The target was a DUF3291 domain-containing protein from Bacteroidota.

Target sequence: MIISTTELRVKDLLQLPLFFRLSKASVEQARRAPGNLQVSVRGTLLSGMTLTAWKDEASMMAYRNSGAHAEAMRNLKKVTRRYRTIWYEADGIPNWKEARQKLLQKPFREF

Starting nanobody, numbered sequentially along the chain: EVQLVESGGGLVQPGGSLRLSCAASGVTSSNNTMGWFRQAPGKGREFVATHTTYGGTSRTNYADSVKGRFTISRDNAGNSVYLQMNSLRAEDTAVYYCLFNYYDDENPWYNDNYWGQGTQVTVSS

The two are predicted to dock like this:
């Protein structure tokens, strides 16, 4: 099983409409994606975290590289101030504390 | 608030069968994933099976170790999930936990996982 965790901050208040549209479409795509086992999201106005579980890496990569998620990645610089992500093999789904601890292993990318 | 009640665990011999049930209450969304994870002594919770309903269609996923032996299903109302476990092996011995994870398209910015209390499955001669 693969766990994917992402943390990001929206560039500014002007980018919120586009950010929300891209984020909503990406979550909906994940829910429909073959091999998705669950989708968890939490956030504040300008900050967000996602936690997704996947049967295997191939399923996760197929999601990341297509559709609405691929469009979101093409717009990352426009709507995002900073971004970090990690994916790893795990036996169980982490809680948010455990997921955040994994993210601390990765530096933010700034835009 | 979501509540989950698991049932159907027990002691069976190798090659036997069990049917697990999980009932969810306190939720109205039809877009959700229900499923089963299991924990053997001294191990983490491992994926067993999921049933996802989204936009009126459904999809199942199975761990390779249970594929062809276990079948996940839902009732017509979608509030209960079942796991039919056939050809049980000693390695299937674990506490089985129900997962519930739902999507609300009016509140897409908060989704979380809900877990049941677990039901014990023991496969032994």
């Amino acid at each position: 099983m693969i766990i994917s965790t992402t943390e990001l901050r929206v560039k500014d208040l002007l980018q919120l409409p586009l950010f929300f549209r891209l984020s909503k479409a990406s979550v909906e795509q994940a829910r429909r994606a073959p091999g998705n086992l669950q989708v968890s999201v939490r956030g504040t106005l300008l900050s967000g975290m996602t936690l997704t579980a996947w049967k295997d890496e191939a399923s996760m990569m197929a999601y990341r590289n297509s559709g609405a998620h691929a469009e979101a990645m093409r717009n990352l610089k426009k709507v995002t101030r900073r971004y970090r992500t990690i994916w790893y093999e795990a036996d169980g789904i982490p809680n948010w504390k455990e997921a955040r601890q994994k993210l601390l292993q990765k530096p933010f990318r700034e835009f | 608030e979501v509540q989950l009640v698991e049932s159907g665990g027990g002691l069976v011999q190798p090659g036997g069968s069990l049917r697990l049930s999980c009932a969810a209450s306190g939720v109205t969304s039809s877009n959700n994933t229900m499923g089963w994870f299991r924990q053997a002594p001294g191990k983490g919770r491992e994926f067993v099976a999921t049933h996802t309903t989204y936009g009126g269609t459904s999809r199942t996923n199975y761990a390779d170790s249970v594929k062809g032996r276990f079948t996940i299903s839902r009732d017509n109302a979608g509030n209960s999930v079942y796991l039919q476990m056939n050809s049980l092996r000693a390695e299937d011995t674990a506490v089985y936990y129900c997962l519930f994870n739902y999507y609300d398209d009016e509140n897409p910015w908060y989704n979380d996982n809900y877990w049941g209390q677990g039901t014990q499955v023991t496969v032994s001669s």

All structures and binding effects described here were predicted by computation, and none was measured.

The mutation Y110R, in the nanobody's CDR3, lowered computed binding. Tyr110 had only grazed target Val41 and Arg42, and arginine kept just the faint contact with Val41. Elsewhere, binder Tyr103 lost its hydrogen bond to target Glu28 and binder Trp109 shifted. A positive charge near Arg42 may have unsettled the loop.

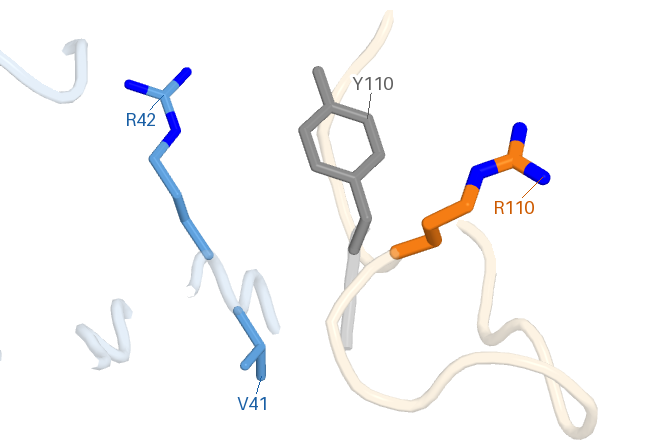
Y110R beside target Val41 and Arg42, with the old side chain in gray, the new one in orange and target residues in blue. These views use one predicted model apiece and draw its polar contacts as dashes; the text counts only contacts that most of the models share.

Computed binding also went down with Y103F. In the parent sequence, this CDR3 tyrosine lay against Val27, Glu28 and Arg31 on a target helix and hydrogen-bonded to Glu28. Phenylalanine still packed on Val27 and Arg31 but lost its hold on Glu28, suggesting that the hydroxyl helped to anchor the ring.

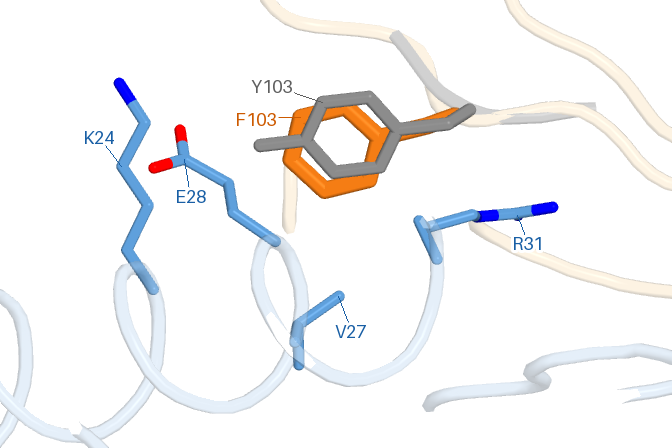
Y103F with target Lys24, Val27, Glu28 and Arg31.

A mutant combining Y54F in CDR2 with D105P in CDR3 raised computed binding and became the parent sequence. Phe54 packed on target Glu28, Arg31 and Arg32 as the tyrosine had, while Pro105, like the aspartate, only brushed target Lys24. Binder Arg59 traded hydrogen bonds to the target backbone at Ala33 and Asn36 for one at Arg32. Proline may have stiffened the loop, but the contacts did not explain the gain or assign it to either mutation.

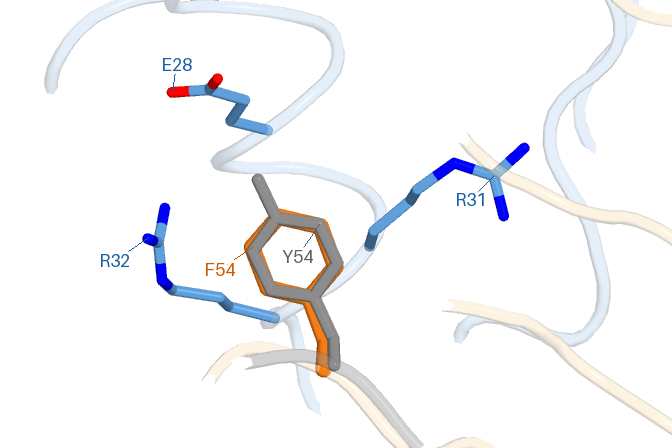
Y54F with target Glu28, Arg31 and Arg32.

Together, the CDR3 mutations N101M and Y102F sent computed binding sharply down, and the complex could not be modelled reliably. Asn101 had hydrogen-bonded to target Arg31 and the backbone of Val39 while packing on Gln38. Tyr102 had bonded to Arg31 through its own backbone, which phenylalanine could also offer. The loss of the asparagine's polar amide was therefore the likelier cause, although it was not isolated.

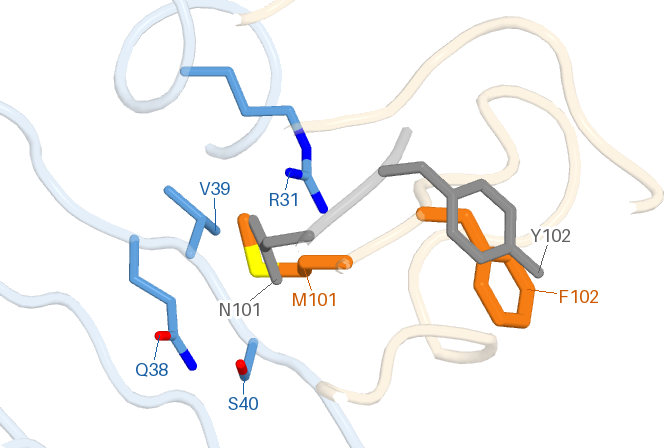
N101M and Y102F with target Arg31, Gln38, Val39 and Ser40.

The pair Y102E and Y110N left computed binding about level, and the parent sequence was retained. Glu102 preserved the backbone hydrogen bond to target Arg31, as expected for a contact that needs no particular side chain. Tyr110, which in this parent rested on target Arg42, gave way to an asparagine that only skimmed Val41. Neither ring appeared essential.

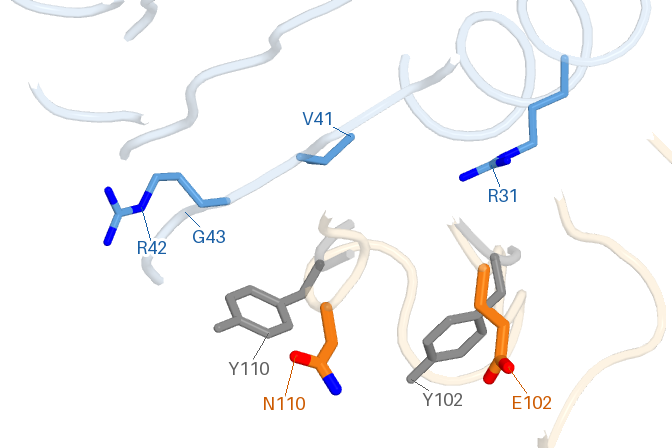
Y102E and Y110N with target Arg31, Val41, Arg42 and Gly43.

G55E, in CDR2, made little difference to computed binding and was not kept. The glycine had made no lasting contact. Glutamate formed a salt bridge with target Arg32 but also approached the negatively charged target Glu28, so attraction and repulsion may have cancelled. Binder Arg59 meanwhile returned to the target backbone at Ala33 and Asn36.

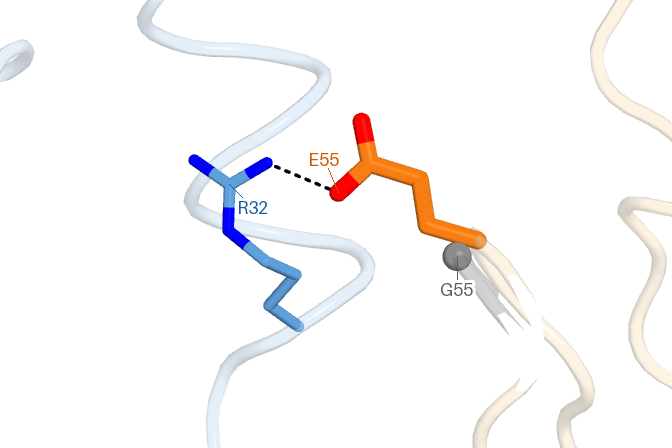
G55E with target Arg32.

With Y103G, computed binding fell steeply and no dependable binding arrangement emerged. Glycine removed both the ring that had covered target Val27, Glu28 and Arg31 and the hydroxyl that had bonded to Glu28. The drop exceeded that of Y103F, implying that the ring mattered in its own right, although glycine could also have loosened CDR3.

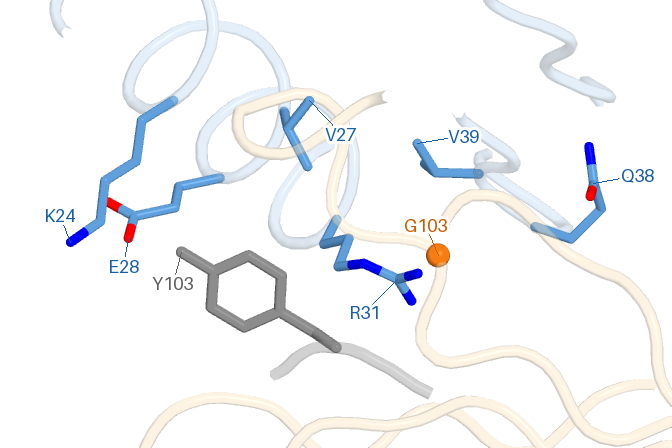
Y103G, laid onto the parent's pose, with target Val27, Glu28, Arg31 and nearby residues.

Another large fall in computed binding came from T52P with Y103Q. In CDR2, Thr52 had lightly touched target Arg31 and Asn36, whereas proline made no consistent contact. Gln103 scarcely reached target Val27 and Arg31 and made no bond to Glu28, and binder Phe54 also lost its packing on Glu28. A flexible amide seemed a poor substitute for the flat ring, though the proline may have shared the blame.

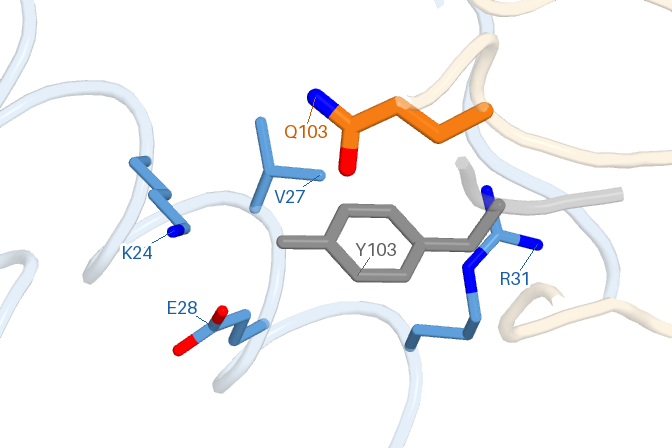
Y103Q with target Lys24, Val27, Glu28 and Arg31.

Combining T50R in CDR2 with W109L in CDR3 drove computed binding far down and left the nanobody's placement uncertain. Thr50 had packed on Leu37 of a target strand, and Trp109 on Phe20 and Lys24 of the helix. A long, charged arginine might have fitted badly against leucine, and the smaller Leu109 might have left a gap, but the effects could not be separated.

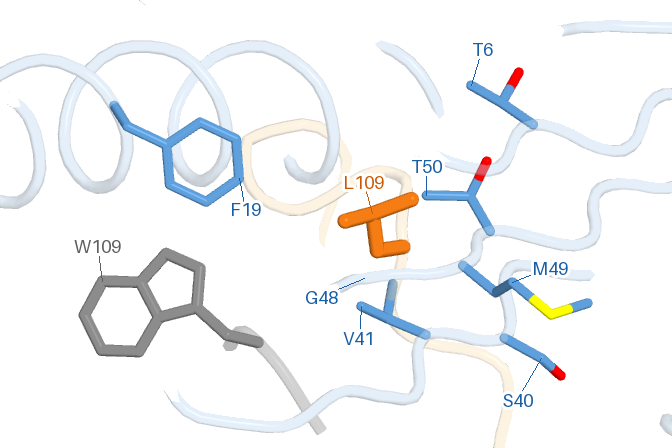
W109L, laid onto the parent's pose, with target Phe19, Ser40, Val41 and nearby residues.

The mutant carrying T52I and P108W showed essentially unchanged computed binding and was set aside. Ile52 packed on target Leu37, replacing the threonine's faint contacts. In CDR3, Pro108 had packed only on target Lys24, whereas tryptophan spread across Phe20, Ser23, Lys24 and Val27. Binder Trp109 moved from target Phe20 to Gly43, and binder Asn101 lost its packing on target Gln38. The added contacts brought no net benefit.

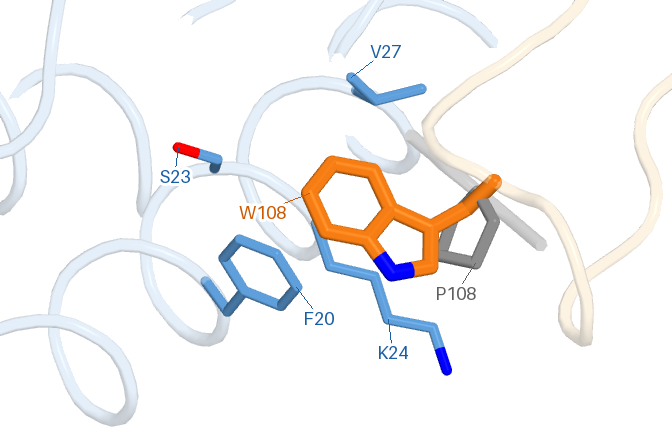
P108W in the double mutant, with target Phe20, Ser23, Lys24 and Val27.

On its own, P108W sent computed binding up, and it joined Y54F and D105P in the parent sequence. The indole again covered target Phe20, Ser23, Lys24 and Val27, probably burying nonpolar helix surface beyond the reach of proline. Binder Trp109 left Phe20 and formed a backbone-to-backbone hydrogen bond with target Gly43. This time binder Asn101 stayed packed on target Gln38. The comparison suggested that T52I had offset the tryptophan's benefit.

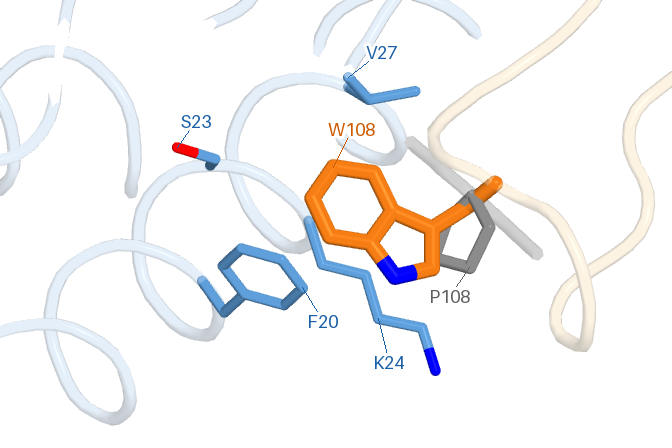
P108W alone, with target Phe20, Ser23, Lys24 and Val27.

Computed binding declined when the reversion F54Y was paired with Y103E. Tyr54 packed on target Arg31 and Arg32 but no longer on Glu28. Glu103 gained a salt bridge with Arg31, yet gave up the packing on Val27 and placed a negative charge beside Glu28, the tyrosine's former hydrogen-bond partner. Binder Tyr102 also lost its backbone bond to Arg31. The salt bridge apparently could not repay these losses, though neither mutation was isolated.

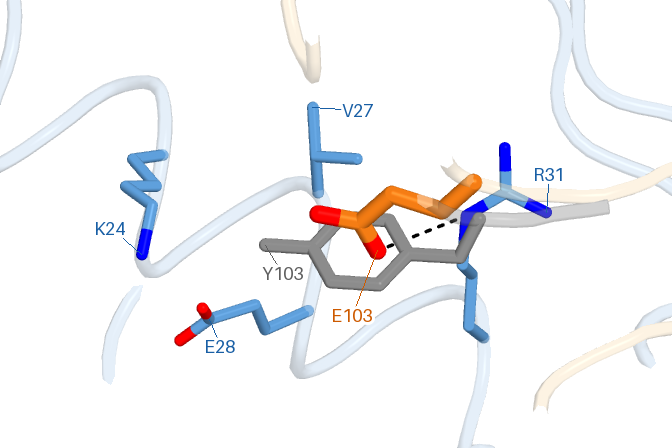
Y103E with target Lys24, Val27, Glu28 and Arg31.

Y110N alone held computed binding roughly steady, so the parent sequence stood. The tyrosine's packing on target Arg42 was exchanged for a hydrogen bond from asparagine to the backbone of target Gly43. The trade appeared even, indicating that this position could accept a small, neutral polar residue.

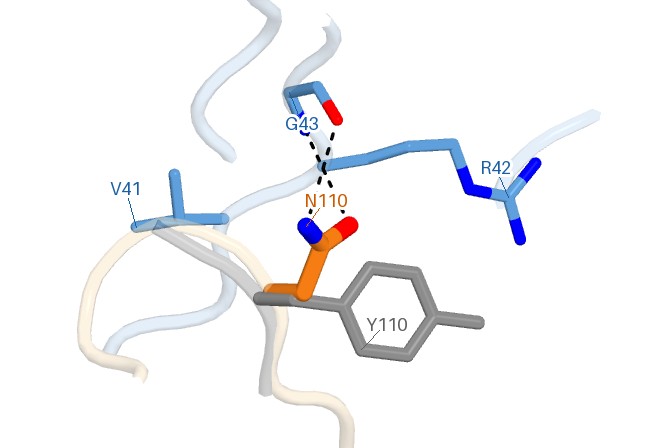
Y110N with target Val41, Arg42 and Gly43.

N101T with Y110L brought computed binding down. Thr101 kept the hydrogen bond to the backbone of target Val39 but lost the bond to Arg31 and the packing on Gln38. Leu110 left target Arg42 and made only glancing contact with Val41 and Gly43. Threonine was probably too short to link helix and strand as asparagine had, although the leucine may also have contributed.

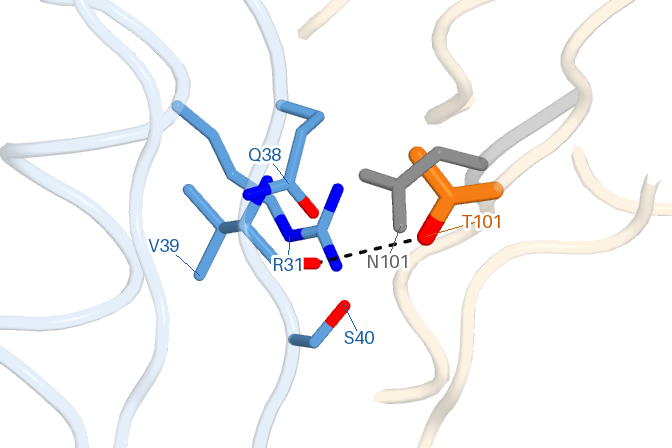
N101T with target Arg31, Gln38, Val39 and Ser40.

A steep drop in computed binding followed the CDR3 mutations L99K and Y102W. Lys99, like the leucine, lay just within reach of target Leu37 and Gln38, and it also brushed Ile93. Trp102 retained the backbone bond to target Arg31. However, binder Phe37, Thr50 and Asn101 lost their packing on target Met1, Leu37 and Gln38, respectively. A charge in these largely nonpolar surroundings may have disturbed the fit, as might the bulkier ring at 102.

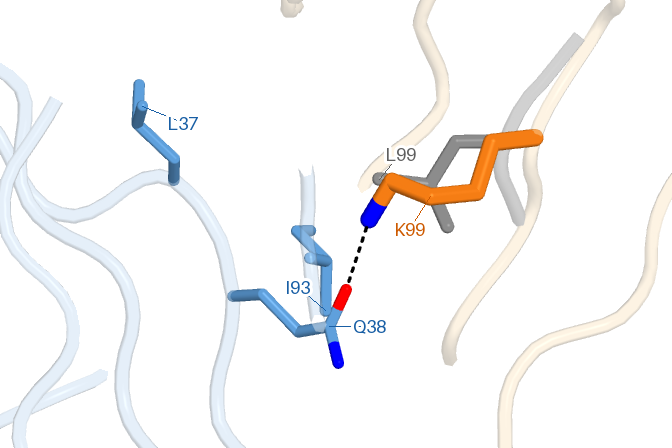
L99K with target Leu37, Gln38 and Ile93.

Computed binding hardly moved with T57K, and the mutation was not adopted. Neither threonine nor lysine made sustained contact with the target from this CDR2 position, so the added charge presumably faced solvent.

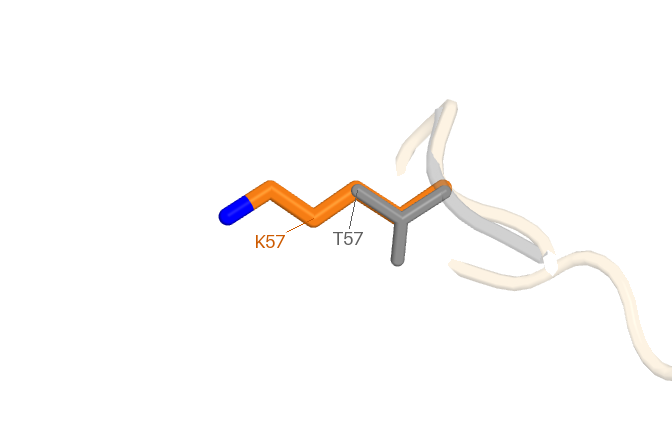
T57K, with no target residue close enough to be drawn.

The best design overall carried Y54F, D105P and P108W. Its computed binding was higher than that of the starting nanobody, and its interface was predicted with confidence.

Final sequence: EVQLVESGGGLVQPGGSLRLSCAASGVTSSNNTMGWFRQAPGKGREFVATHTTFGGTSRTNYADSVKGRFTISRDNAGNSVYLQMNSLRAEDTAVYYCLFNYYDPENWWYNDNYWGQGTQVTVSS

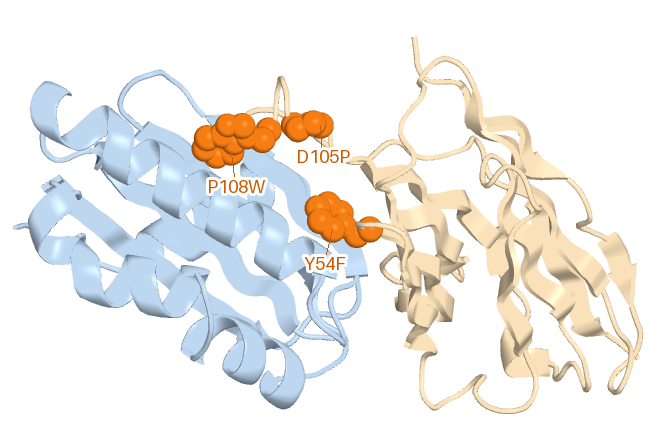
The final complex, with the target in pale blue, the binder in pale orange and the side chains that differ from the start as orange spheres.

The predictions favored a binder that laid aromatic side chains along the target helix: tryptophan at 108 over Phe20, Ser23, Lys24 and Val27, tyrosine at 103 with its hydroxyl bonded to Glu28, and phenylalanine at 54 against Glu28, Arg31 and Arg32, the last gained together with Pro105. They also favored asparagine at binder position 101, linking target Arg31 to the strand at Gln38 and Val39. Along that strand, binder Trp109 and Asn111 supplied backbone hydrogen bonds, while binder Phe47 and Thr50 covered target Leu37. Framework Phe37 and Trp115 packed on target Ile93.

Binder positions 57 and 102 accepted lysine and glutamate, respectively, and 110 accepted asparagine, all without predicted gain. The predictions argued against replacing Tyr103 or Asn101, placing arginine at 110, or adding Ile52 alongside Trp108. They also cautioned, from paired mutations only, against positive charges at 50 or 99 near target Leu37, a smaller residue at 109 and proline at 52. New salt bridges to target Arg31 or Arg32 brought no computed improvement when the same carboxylate also lay close to target Glu28.